# Mutations in an antibody Fv against an archaeal glutaredoxin domain protein

A leucine at the end of a helix lay at the centre of the site, where the heavy and light chains of an antibody Fv met their target, a glutaredoxin domain-containing protein from a Thermoprotei archaeon. No measurements stand behind the structures or binding outcomes described here; all were computed.

Target sequence: MVKNPEVYLFVEKNNNECLKAEELLRSLNIPFILIDVDKNGVRGWMLKDFGTMEVPLLATQNAVVIGLKNIENFVKNNIIKPL

Starting Fv: VH: EVQLLESGGGLVQPGGSLRLSCAASGFTFSDYTMSWVRQAPGKGLEWVSSIIADLDITYYADSVKGRFTISRDNSKNTLYLQMNSLRAEDTAVYYCARRGSGYSPSGYAFDVWGQGTTVTVSS VL: QAVLTQPASLSASPGASASLTCTLRSGLSVGDLSIYWYQQKPGSPPQYLLRYKSDSDKQQGSGVPSRFSGSKDASANAGILLISGLQSEDEADYYCMILQPFSDVFGGGTKLTVL

Binder residues carry H: (heavy) or L: (light), target residues have no prefix, and numbering is sequential along each chain. In the starting model, that leucine, Leu28, was surrounded by H:Ile52, H:Tyr59 and L:Phe102. Each mutant was built on and compared with the running best, initially the starting Fv.

## L:Gln100→Asn

L:Gln100→Asn, compared with the running best, was predicted to reduce affinity sharply. The glutamine, in CDR-L3, only grazed Leu28 and Asn29, yet the shorter amide left no reliable model of the complex. Such light contacts did not explain the loss.

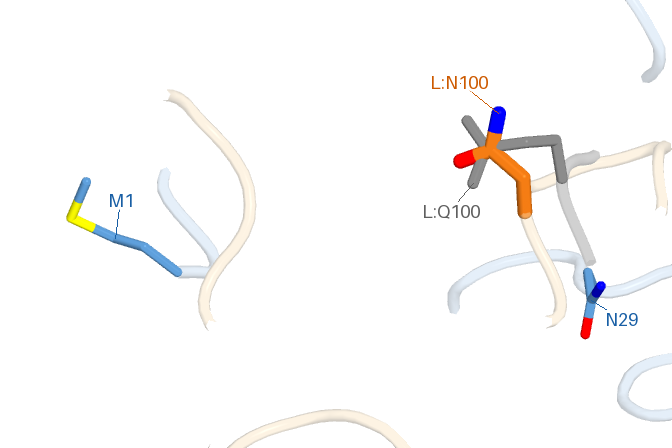
L:Gln100→Asn near target Met1 and Asn29, with the old side chain gray, the new one orange and target residues blue. The close-ups each come from a single predicted structure, whose polar contacts are dashed; the text follows the consensus of the predictions, so the two can differ.

## H:Ile57→Leu

As a result of H:Ile57→Leu, predicted affinity decreased. In CDR-H2, isoleucine rested against Leu24, Val75 and Lys76. Leucine kept Val75 and Lys76 but exchanged Leu24 for Leu28. Since these side chains are isomers, the position of the branch probably mattered to the fit between the target's helices.

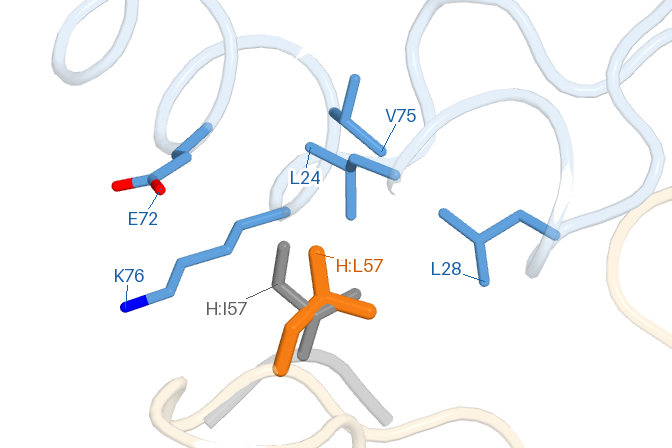
H:Ile57→Leu among target Leu24, Leu28, Val75 and Lys76.

## H:Ile57→Glu

H:Ile57→Glu was evaluated for its effect on binding, and the prediction was strongly unfavorable. The isoleucine's packing on Leu24, Val75 and Lys76 gave way to a complex that could not be modelled with confidence. Burying a carboxylate on this largely nonpolar patch probably cost more than nearby Lys76 could repay.

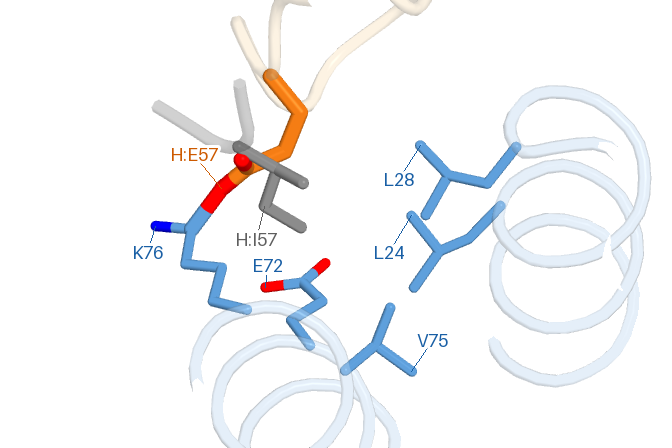
H:Ile57→Glu with target Leu24, Glu72, Val75 and Lys76.

## H:Tyr103→Lys

Our calculations indicated that H:Tyr103→Lys disfavored complex formation. This CDR-H3 tyrosine hydrogen-bonded to the Leu19 backbone and lay against Glu23. Lysine made no lasting contact, despite a charge complementary to Glu23, suggesting that the rigid ring suited this surface better than a flexible chain.

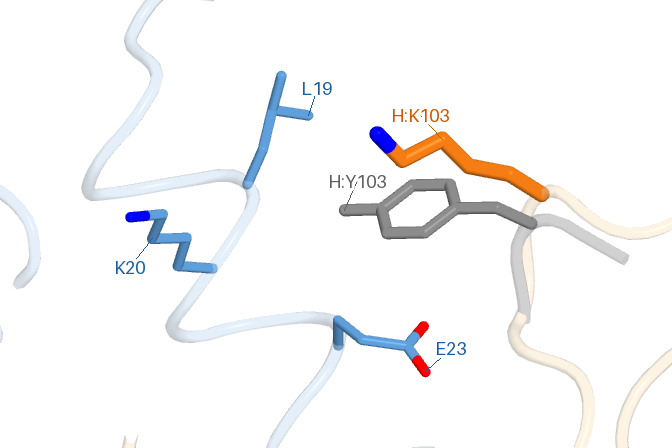
H:Tyr103→Lys beside target Leu19, Lys20 and Glu23.

## H:Tyr108→Phe

H:Tyr108→Phe was predicted to reduce affinity greatly relative to the running best. The tyrosine, also in CDR-H3, covered Glu23, Arg26 and Ser27 and hydrogen-bonded to Glu23. With phenylalanine, the Fv had no dependable placement. Only the hydroxyl had been removed, which pointed to its bond with Glu23 as an anchor.

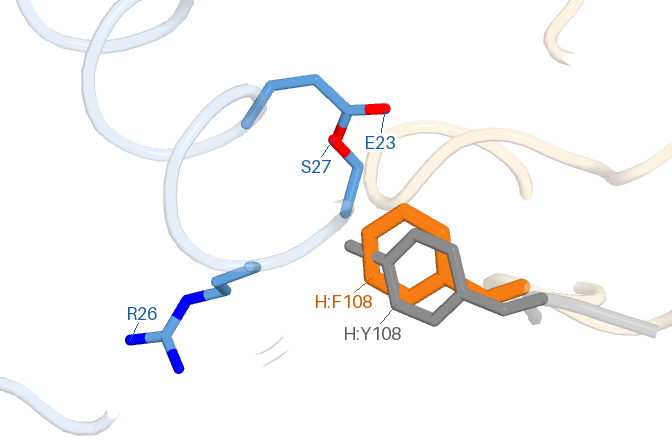
H:Tyr108→Phe with target Glu23, Arg26 and Ser27.

## H:Arg99→Thr

With H:Arg99→Thr, computed affinity fell steeply. Arginine reached from the base of CDR-H3 to hydrogen-bond with the backbone and side chain of Ser27. Threonine, probably too short to span that gap, gave no convincing bound arrangement.

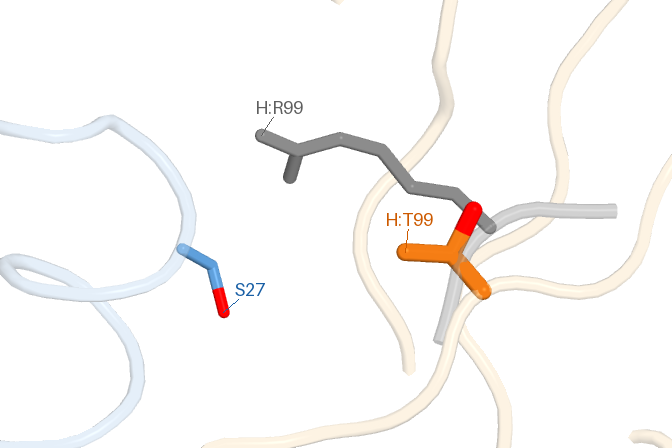
H:Arg99→Thr near target Ser27.

## L:Pro101→His

L:Pro101→His was assessed for binding, and the computed call was strongly unfavorable. The CDR-L3 proline sat against Pro82, whereas the histidine mutant could not be placed reliably. Proline restricts its backbone, so the mutation may have loosened the loop as well as adding polar bulk.

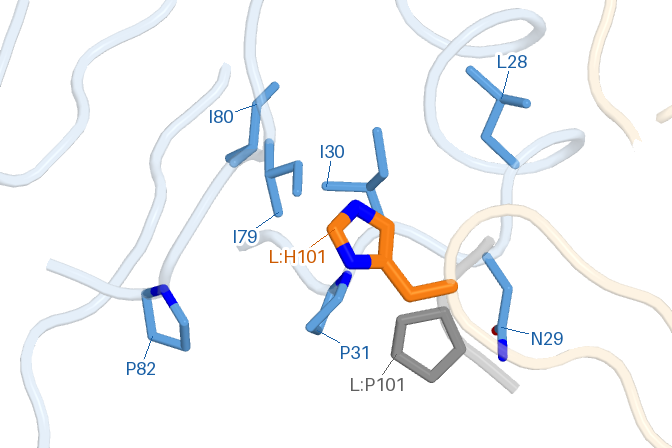
L:Pro101→His with target residues including Asn29, Ile80 and Pro82.

## L:Phe102→Tyr

Our calculations indicated that L:Phe102→Tyr favored complex formation. In CDR-L3, phenylalanine packed against Leu28, Ile30 and Ile80 and shared a backbone-to-backbone hydrogen bond with Leu28. Tyrosine kept that bond, packed against Leu28, Ile30 and Ile79, and added hydrogen bonds to the backbones of Val75 and Asn78. Its hydroxyl apparently satisfied polar groups at the edge of a hydrophobic pocket. This mutant became the running best.

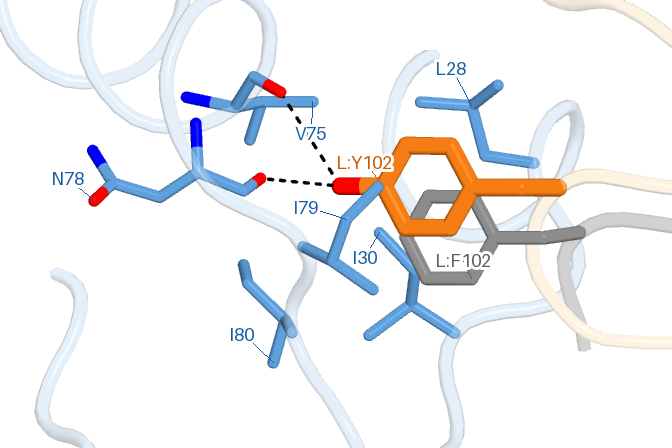
L:Phe102→Tyr among target Leu28, Ile30, Val75, Asn78, Ile79 and Ile80.

## L:Tyr102→Lys

L:Tyr102→Lys, compared with the running best, was predicted to weaken binding severely. Tyrosine had combined nonpolar packing with bonds to the target backbone; lysine yielded no trustworthy complex. A flexible, charged chain was probably a poor substitute for a ring beside Leu28 and Ile30.

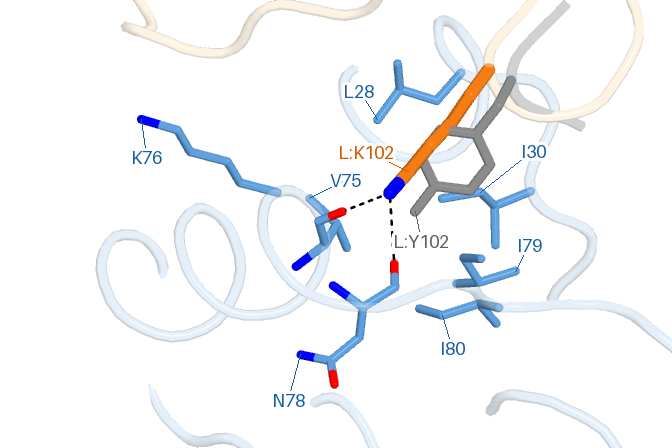
L:Tyr102→Lys with target Leu28, Ile30, Val75, Asn78 and Ile79.

## H:Arg99→Pro

As a result of H:Arg99→Pro, predicted affinity dropped sharply. The arginine's bonds to Ser27 disappeared, and proline, which cannot donate a hydrogen bond, found no stable contact. New bonds from H:Tyr59 to the Ser27 backbone and from the L:Gln100 backbone to Asn29 evidently did not compensate.

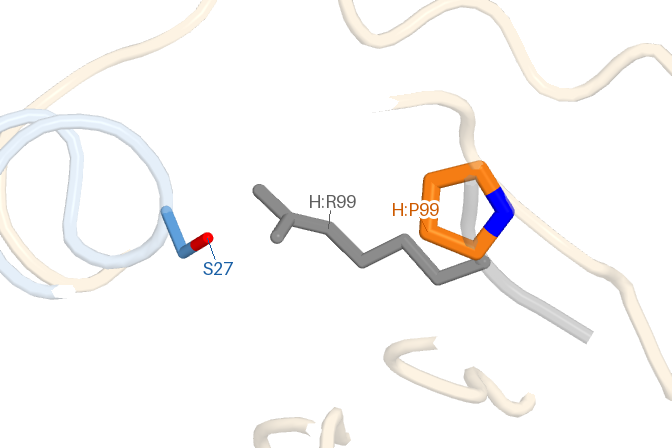
H:Arg99→Pro beside target Ser27.

## H:Arg99→Tyr

H:Arg99→Tyr was evaluated, and its predicted effect on binding was highly unfavorable. Tyrosine bonded to Asn29 in place of Ser27. H:Tyr59 and L:Gln100 gained the same bonds as in the proline mutant, while L:Tyr102 lost its bond to the Asn78 backbone. Together, the substitutions here suggested a need for arginine's reach to the Ser27 backbone, and perhaps for its positive charge near the helix's C-terminal end.

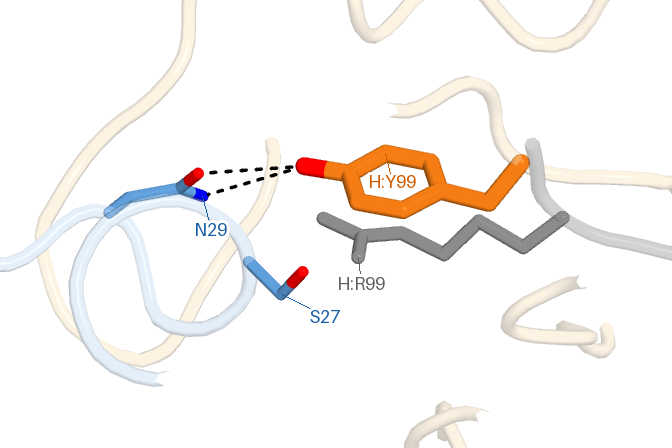
H:Arg99→Tyr with target Ser27 and Asn29.

## L:Gln100→Val

Calculations indicated that L:Gln100→Val favored complex formation. Where glutamine had brushed Leu28 and Asn29, valine packed against Pro82 and hydrogen-bonded to Asn29 through its backbone, while L:Leu99 lost its own backbone bond to Asn29.

The heavy chain adjusted too. H:Ile52 gained packing on Ser27, H:Tyr59 bonded to the Ser27 backbone, and H:Arg99 traded the Ser27 side chain for Asn29. The β-branched valine may have shaped CDR-L3 so that the whole Fv sat better. It joined L:Tyr102 in the running best.

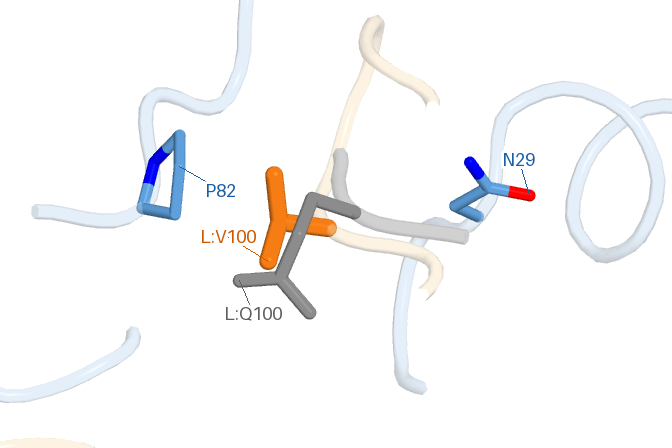
L:Gln100→Val near target Asn29 and Pro82.

## L:Val100→Glu

L:Val100→Glu was predicted to reduce affinity relative to the running best. Glutamate lost the Asn29 bond and Pro82 packing, and merely skimmed Leu28 and Asn29. The earlier bonds of H:Arg99 to Ser27 and L:Leu99 to Asn29 returned, and L:Tyr102 gained packing on Val75, but H:Ile52 left Ser27 and Leu28, and H:Tyr59 lost its Ser27 bond. This partial reversal supported the idea that valine influenced the seating of both chains.

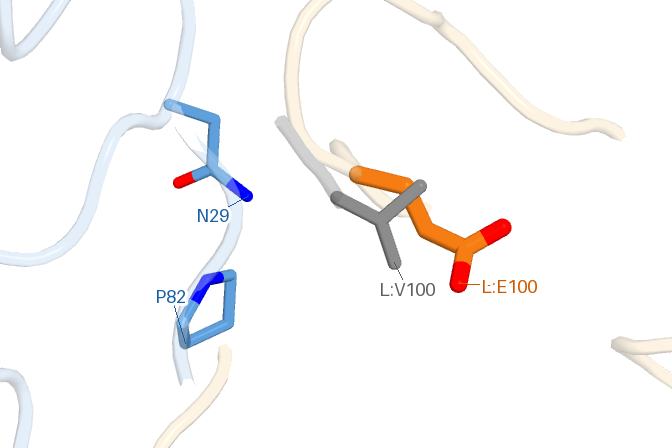
L:Val100→Glu near target Asn29 and Pro82.

## H:Ile52→Trp

Following H:Ile52→Trp, modelled affinity decreased greatly. The CDR-H2 isoleucine fitted against Ser27 and Leu28, whereas tryptophan lay along Glu23, Leu24 and Ser27. The indole was probably too large for the space beside Leu28, and its new contacts did not make up the difference.

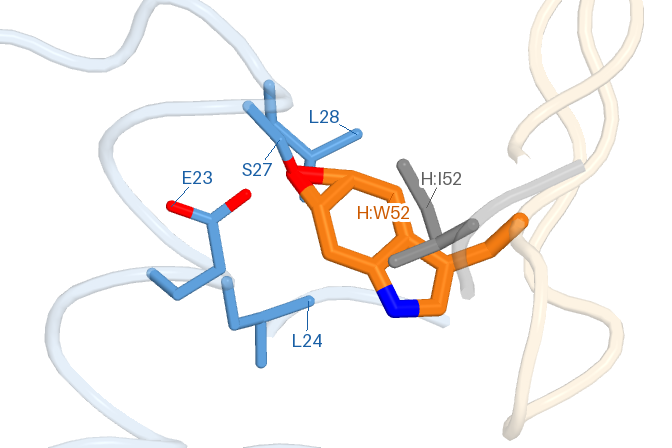
H:Ile52→Trp with target Glu23, Leu24, Ser27 and Leu28.

## H:Leu55→Phe

H:Leu55→Phe was evaluated for its effect on binding, and the prediction was favorable. In the running best, this CDR-H2 leucine touched only Leu24. Phenylalanine also reached Lys20, Leu68 and Glu72, and its broad ring plausibly covered more nonpolar surface across the helices. Elsewhere, L:Tyr102 gained a bond to the Asn77 backbone and L:Pro101 lost contact with Pro82. The mutation was carried forward.

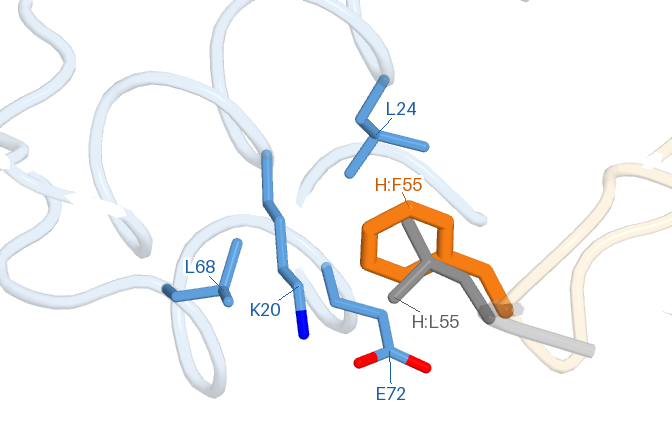
H:Leu55→Phe among target Lys20, Leu24, Leu68 and Glu72.

## L:Tyr102→Leu

Our calculations indicated that L:Tyr102→Leu strongly disfavored complex formation. Leucine kept the backbone bond and packing with Leu28 and touched Ile80. It lacked tyrosine's packing on Ile30 and Asn78 and its bonds to the backbones of Val75, Asn77 and Ile79. L:Leu28 also lost contact with Leu83, and L:Pro101 with Ile80, although the H:Asp56 backbone gained a bond to Lys76. Hydrophobicity alone seemed insufficient here, and tyrosine was retained.

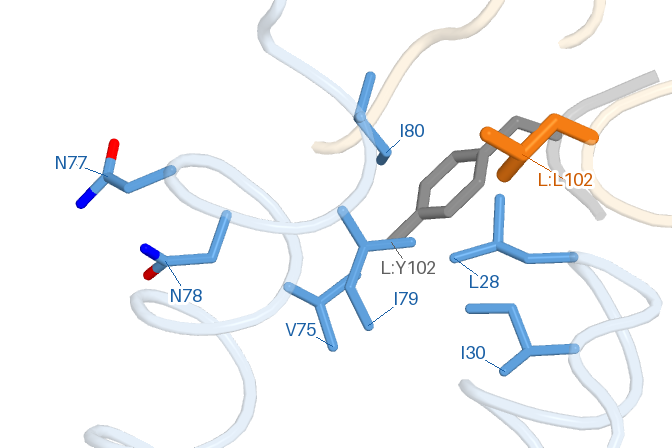
L:Tyr102→Leu with target Leu28, Ile30, Val75 and Asn77 through Ile80.

## The resulting design

The best design was H:Leu55→Phe + L:Gln100→Val + L:Phe102→Tyr. It was predicted to bind far better than the starting Fv, and its interface was modelled with confidence.

Final Fv: VH: EVQLLESGGGLVQPGGSLRLSCAASGFTFSDYTMSWVRQAPGKGLEWVSSIIADFDITYYADSVKGRFTISRDNSKNTLYLQMNSLRAEDTAVYYCARRGSGYSPSGYAFDVWGQGTTVTVSS VL: QAVLTQPASLSASPGASASLTCTLRSGLSVGDLSIYWYQQKPGSPPQYLLRYKSDSDKQQGSGVPSRFSGSKDASANAGILLISGLQSEDEADYYCMILVPYSDVFGGGTKLTVL

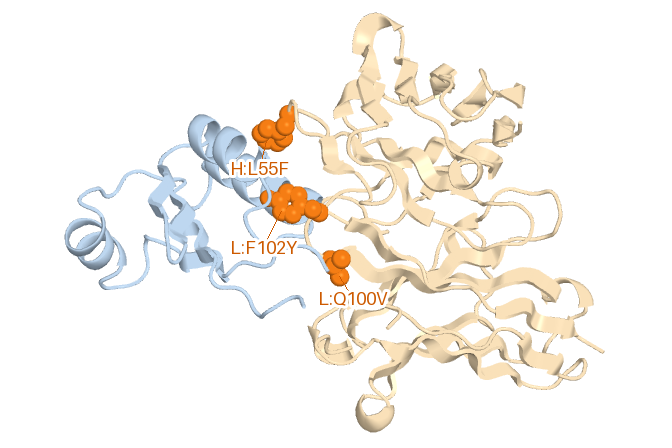
The whole final complex, with the target pale blue, the binder pale orange and the side chains that differ from the start as orange spheres.

## What this target wants from a binder

In CDR-L3, the predictions favored tyrosine at L:102, with its ring against Leu28 and Ile30 and its hydroxyl within reach of the backbone from Val75 to Ile79. Beside it, they preferred proline at L:101 and a compact, nonpolar valine at L:100.

In CDR-H2, they favored hydrophobic side chains of particular shapes: isoleucine at H:52 and H:57 around Leu24 and Leu28, and phenylalanine at H:55, extending toward Leu68. In CDR-H3, they favored hydrogen-bond donors, chiefly H:Arg99 for the Ser27 backbone and H:Tyr108 for Glu23. Tyrosine was also preferred to lysine at H:103, although it was not among the final contacts.

The predictions argued against charges at H:57 or L:102, polar side chains at L:100, histidine at L:101 and tryptophan's bulk at H:52, and against giving up H:Arg99, the H:Tyr108 hydroxyl or the L:Tyr102 ring. Even conservative substitutions shifted predicted binding in either direction, so each was best judged by the target groups it faced.